# Side-chain swaps in a minibinder against an L7Ae-family protein

The target is a ribosomal protein L7Ae/L30e/S12e/Gadd45 domain-containing protein from Tissierellia bacterium.

Target sequence: MNSGEVWKTKVLSLLGFAAKSGNLVTGSFAVDRALKEGSIDLLLFSEETSKKTIASFLHQRDLPSAVLTDSATMSKLTGVSNRHVFAVKRGKLAEAMIKEISRR

Starting minibinder: MEEEELEALKEDYAMIIDRLIDDFSEETKERLREFFEEAMKNVKSEEELMKVFRKLLKRIDEVEKARKKQ

Modelled complex:
Amino acid sequence: MNSGEVWKTKVLSLLGFAAKSGNLVTGSFAVDRALKEGSIDLLLFSEETSKKTIASFLHQRDLPSAVLTDSATMSKLTGVSNRHVFAVKRGKLAEAMIKEISRR
Amino acid sequence: MEEEELEALKEDYAMIIDRLIDDFSEETKERLREFFEEAMKNVKSEEELMKVFRKLLKRIDEVEKARKKQ
């Protein structure tokens, strides 16, 4: 029996690796630019991200997405502070995260 | 960094690699694991470990792209 916490724990375990490997774009401005370049497969948001902001990014591209956890925890995992919007580049890390998100 | 801590990190990275390549053929998994293990022989810092990981991840993504060719 899976709980909603299992999928999130698994995605969070991969988030740090995405950041360390150069596969994570952080921050609204950088994510907006990266979406225009077209090699983003997944959008991730902190719990503090407004619904309006989330909708704005999803209207640009119809991509898988998830709200993960509070900004402080995301900062600890990614090594960047005060960020609410993240994007994962195309690749096996994004695929693994999307797979776990599909189980929520 | 202490040798024990570095070895624990190497094991953590190996676990992530295994998770990412789980759906590859056994032949491909063996080749990628051998590449990783050989590259890790002389890693003495987390910085070097991350460089190896980035190279392997790039290789993994190339393999995946070839498998999904349209």

All the structures and binding effects described here are computed, not measured.

## L to D at position 57

In the starting design, L57 on the third helix rests against target L93. The candidate with D here is predicted to lose affinity. It has no reliable bound model, probably because a charged carboxylate is a poor partner for a leucine. The start remains the working design.

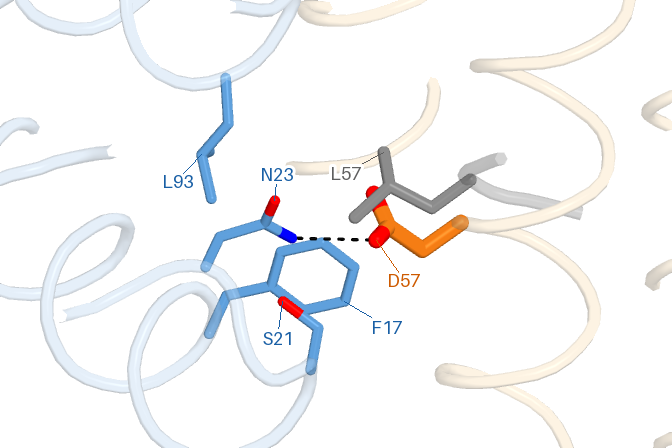
L to D at position 57, with the old side chain in gray, the new one in orange, and target F17, S21, N23 and L93 in blue. These views use one predicted model apiece and draw its polar contacts as dashes; the text goes by what most predictions agree on, which may be fewer bonds.

## I to R at position 16, M to F at position 50

Binder I16, on the first helix, touches target L14 and F17, while M50 on the third helix meets target K20. After both swaps, the binder is expected to bind more loosely. Its placement becomes uncertain. A charge against a hydrophobic patch is a plausible cause, though the bulky ring at 50 could also contribute.

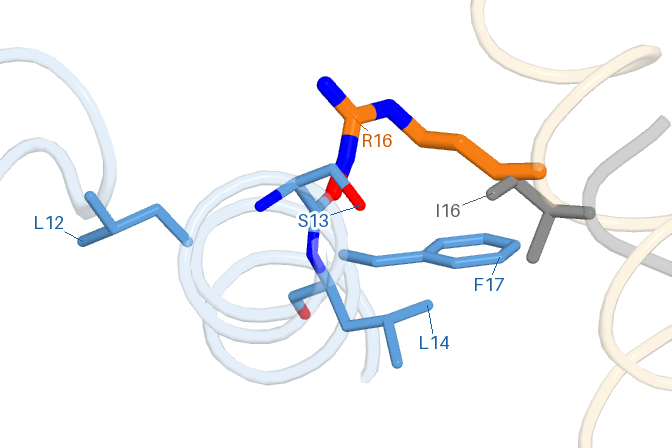
I to R at position 16, beside target L12, S13, L14 and F17.

## I to L at position 16

This candidate moves a branch in the side chain that lies against target L14 and F17. Under this swap, predicted binding is essentially unaffected. L16 keeps target F17 and trades L14 for L93, so one hydrophobic contact may compensate for another. The working design keeps I16.

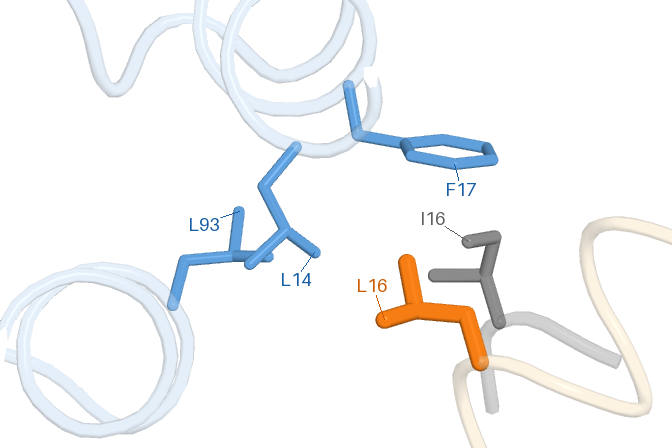
I to L at position 16, with target L14, F17 and L93.

## F to D at position 24

F24 sits in a binder loop and leans on target K92. Swap in D and the model gives a weaker binder, with no dependable docking arrangement. An acid can pair with a lysine's tip, but the ring may be more useful as a cover for its hydrocarbon stem.

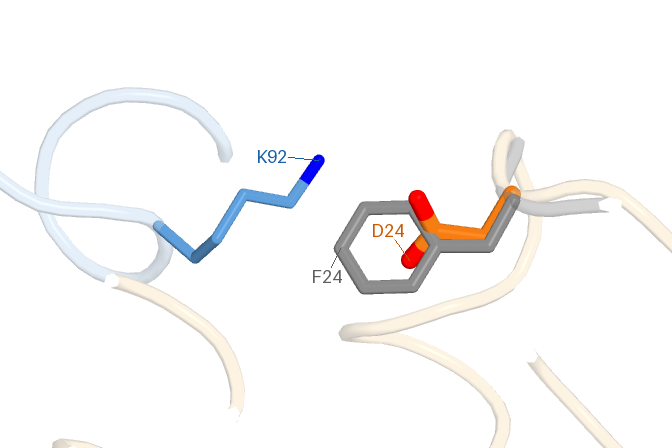
F to D at position 24, overlaid on the earlier design's pose beside target K92.

## E to D at position 64

E64, on the binder's third helix, lies against target K92 and forms a salt bridge with it, close to the like charge of target E95. Swapped into the working design, D greatly boosts predicted binding.

D64 has the same partners, and binder R19 loses a salt bridge to target E100, so the contacts do not explain the gain. The shorter acid may simply fit better. D64 is carried forward.

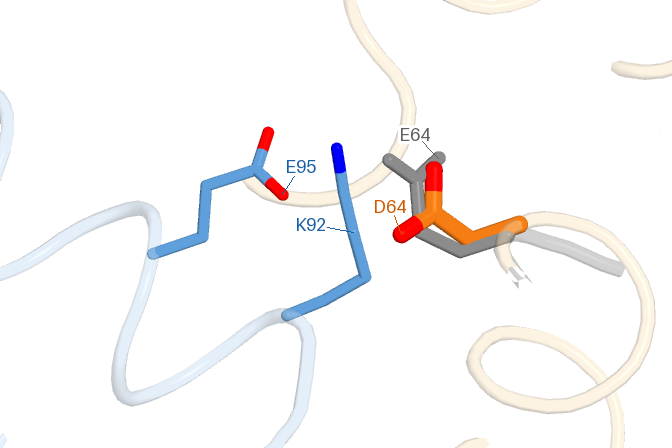
E to D at position 64, with target K92 and E95.

## R to Y at position 19, L to D at position 20

On the first helix, binder R19 hydrogen-bonds to target S13 and touches L14. Binder L20 contacts target K92 and L93 and makes a backbone hydrogen bond to K92. In the modelled complex, this pair sharply reduces affinity. No trustworthy pose emerges. An acid beside target L93 is a likely culprit, but neither swap is tested alone.

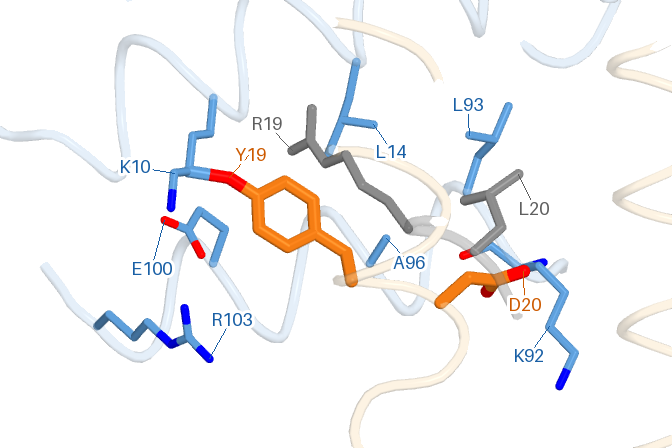
R to Y at position 19 and L to D at position 20, near target K10, L14, K92, L93 and E100.

## I to G at position 16

Here the binder's side chain against target L14 and F17 is replaced by a hydrogen. After the swap, the binder is predicted to hold on far more loosely. It cannot be placed with confidence. Glycine offers no side chain for packing and tends to destabilize helices, and either effect could be responsible.

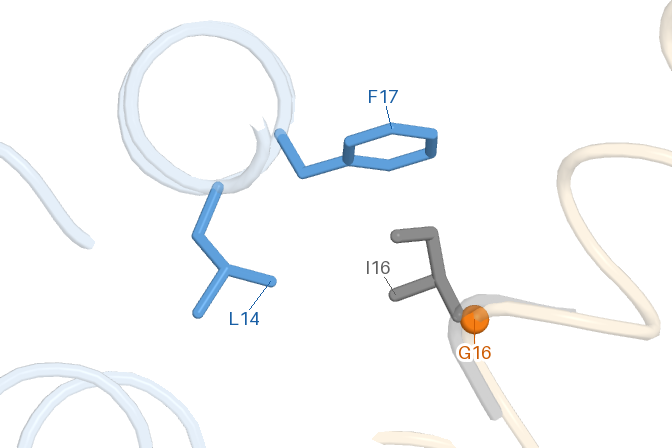
I to G at position 16, overlaid on the earlier design's pose beside target L14 and F17.

## L to F at position 20

Binder L20 nestles against target K92 and L93, with a backbone hydrogen bond to K92. With F in its place, computed binding is much worse. The bound geometry is left in doubt. Since F is also hydrophobic, the likely problem is the size or shape of its rigid ring.

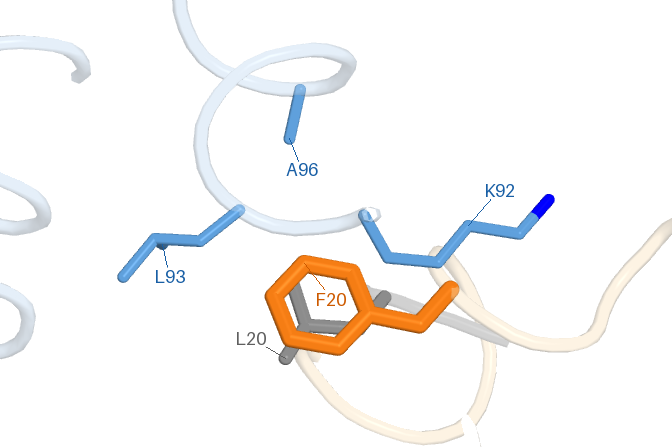
L to F at position 20, with target K92, L93 and A96.

## R to K at position 54

R54, on the binder's third helix, touches target S21. Swap in K and the result is a stronger predicted binder. K54 still touches S21, and a salt bridge seen in the starting design, from binder E46 to target K20, returns. The slimmer side chain may let this helix settle more favorably while keeping its charge. K54 joins D64 in the working design.

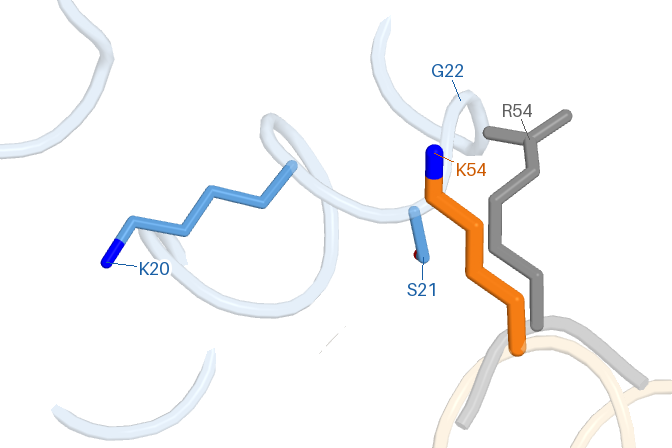
R to K at position 54, with target K20, S21 and G22.

## K to V at position 54, K to R at position 68

Binder K54 meets target S21, and K68, near the end of the same helix, forms a salt bridge with target E95. Put into the working design, these swaps impair predicted binding.

Both contacts survive, but R68 brings its positive charge near target K92. Binder E46 loses its bridge to target K20, binder R19 trades its hydrogen bonds for a bridge to target E100, and binder M50 reaches target F17. Charge repulsion or valine's poor fit to helices could be behind the loss.

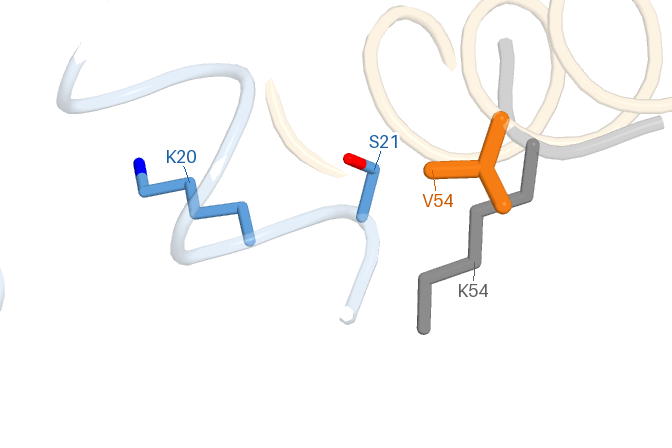
K to V at position 54, beside target K20 and S21.

## Y to K at position 13

Y13, on the binder's first helix, lies against target F17. For the modelled complex, K here is a strongly affinity-reducing change. K13 still reaches F17, but binder I16 loses touch with target L14. A flexible, charged chain probably cannot replace the broad surface of an aromatic ring.

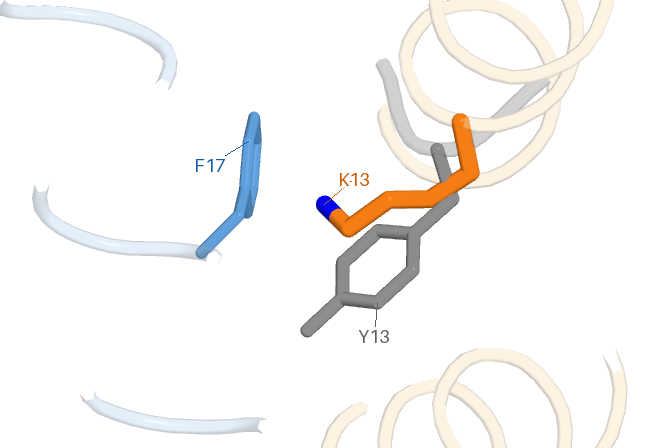
Y to K at position 13, next to target F17.

## I to V at position 60

I60, on the binder's third helix, presses against target K92. After the swap to V, the binder is expected to bind less tightly. V60 keeps the contact with one carbon fewer, so it may cover less of the lysine's stem.

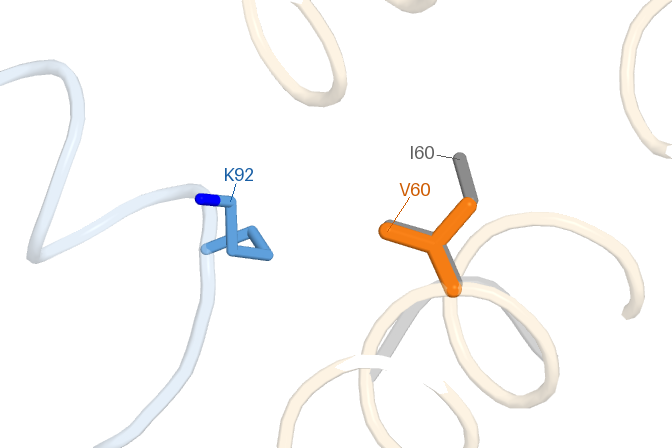
I to V at position 60, next to target K92.

## F to Y at position 53

Binder F53 meets target F17 from the third helix, and Y adds a hydroxyl to its ring. Under this swap, predicted binding is far worse.

Y53 still touches F17, but its neighbors rearrange. Binder L57 moves from target L93 to F17, binder M50 picks up target S21, and binder R19 loses its hydrogen bonds to target K10 and S13. The hydroxyl may be hard to accommodate in a snug, nonpolar space.

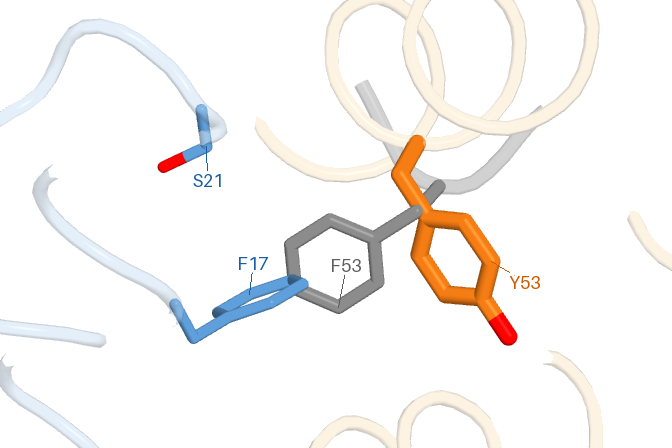
F to Y at position 53, with target F17 and S21.

## R to K at position 67, K to P at position 68

Near the binder's C-terminus, R67 sits close to the like-charged target K92, and K68 pairs with target E95. Make both swaps and the binder ends up much weaker in the prediction. Neither new residue holds a steady contact, although binder M50 gains one with target S21. Proline removes the salt bridge and may disrupt the helix, but its effect cannot be separated from that of K67.

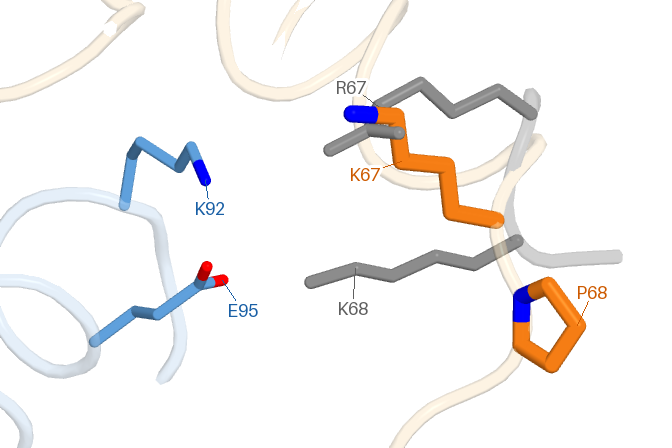
R to K at position 67 and K to P at position 68, with target K92 and E95.

## I to L at position 16, alongside K54 and D64

Binder I16 still touches target L14 and F17 in a working design that now carries K54 and D64. Swapped into this background, L impairs computed binding.

As before, L16 exchanges target L14 for L93. This time binder R19 also gives up its hydrogen bonds to target K10 and S13 and bridges to E100. The same swap was neutral earlier, which suggests that its cost depends on the surrounding interface.

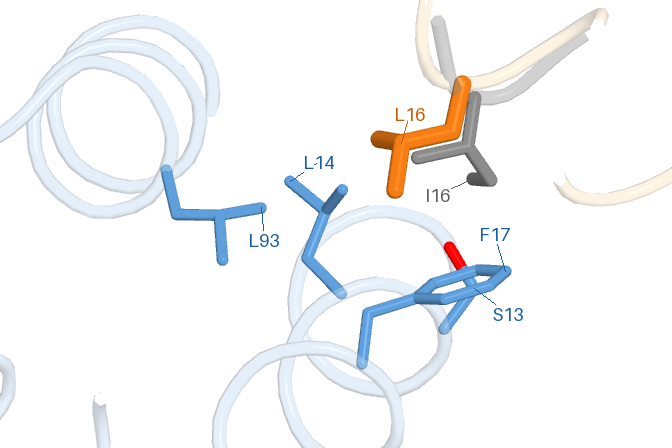
I to L at position 16, with target S13, L14, F17 and L93.

## I to M at position 16, R to A at position 67

Binder I16 covers target L14 and F17, while binder R67 lies near target K92. Together, these swaps cause a large drop in modelled affinity.

M16 keeps both partners, and A67 makes no lasting contact. Hydrogen bonds from binder R19 to target K10 and from binder L20 to target K92 disappear, as does the bridge from binder E46 to target K20. Methionine's flexibility may loosen the fit, or R67 may help in a way its contacts do not reveal.

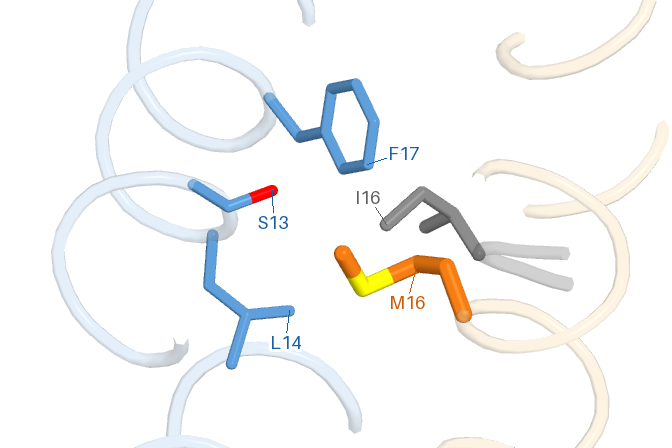
I to M at position 16, with target S13, L14 and F17.

## D to E at position 12, R to M at position 19

On the first helix, binder D12 has no consistent target contact. Binder R19 touches target L14 and hydrogen-bonds to S13 and the backbone of K10. After both swaps, the binder is predicted to bind tighter.

E12 now reaches target F17, and M19 lies against target K10, L14 and E100. The added packing seems to outweigh the lost hydrogen bonds, though neither swap can be credited individually. Both enter the working design.

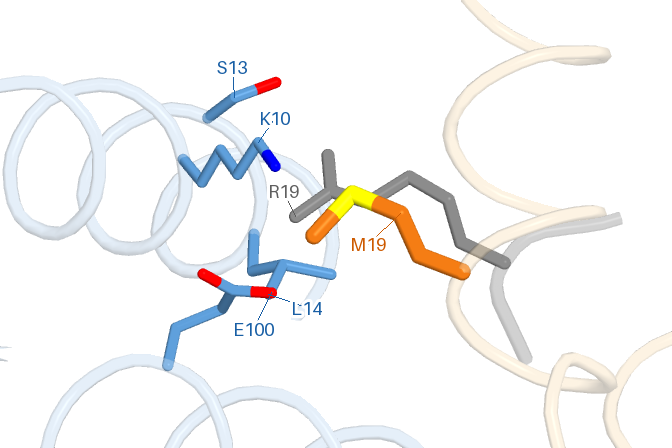
R to M at position 19, with target K10, S13, L14 and E100.

## L to P at position 57, R to E at position 67

Binder L57 rests on target L93, and binder R67 remains near target K92. Under these swaps, computed binding is much worse.

P57 touches target F17 instead, and E67 finds no steady partner despite its reversed charge. Binder D23 gains a bridge to target K99, but binder E12 and K54 lose their packing and L20 its backbone hydrogen bond. A mid-helix proline could cause such scattered changes, although E67 may share the blame. Neither is kept.

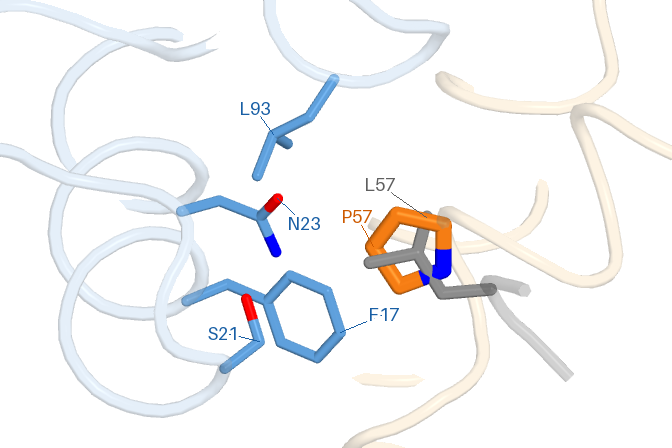
L to P at position 57, with target F17, S21, N23 and L93.

## The final design

The best design carries D to E at position 12, R to M at 19, R to K at 54 and E to D at 64. It is predicted to bind far better than the start, with a confidently modelled interface.

Final sequence: MEEEELEALKEEYAMIIDMLIDDFSEETKERLREFFEEAMKNVKSEEELMKVFKKLLKRIDEVDKARKKQ

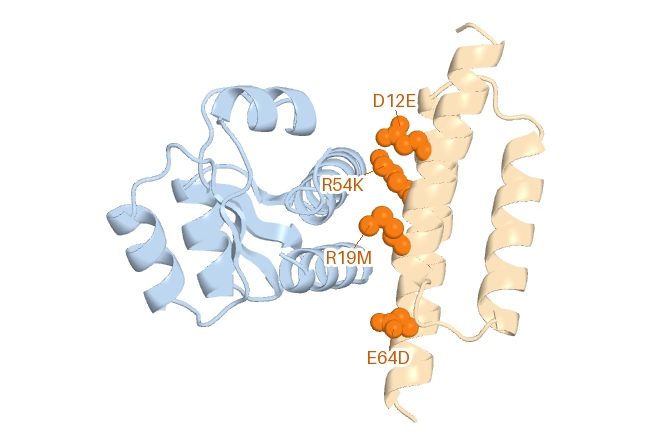
The final complex, with the target in pale blue, the binder in pale orange and the side chains that differ from the start as orange spheres.

## What this target wants from a binder

The predictions favor a closely fitted hydrophobic surface over target L14, F17 and L93, supplied by binder Y13, I16, L20, F53 and L57. Shape appears to matter as much as greasiness: the preferred set is an aromatic ring at 13, isoleucine at 16, leucines at 20 and 57, and a ring without a hydroxyl at 53. At the edge of this patch, binder E12 and M19 are favored as a pair.

Target K92 is the other focus. The models surround it with hydrophobic binder residues L20, F24 and I60, pair its charge with binder D23 and D64, and bond its backbone to binder D61. The shorter acid is strongly preferred at 64. Around the rim, binder D22, E46 and K68 complement target K99, K20 and E95, respectively, and lysine is favored over arginine at binder position 54.

The predictions argue against putting charges or glycine in the hydrophobic face, enlarging binder L20 or trimming I60. Prolines in the third helix and replacements for R67 also look risky, though they appear only in double swaps. Even a conservative swap is worth rechecking once other positions have changed.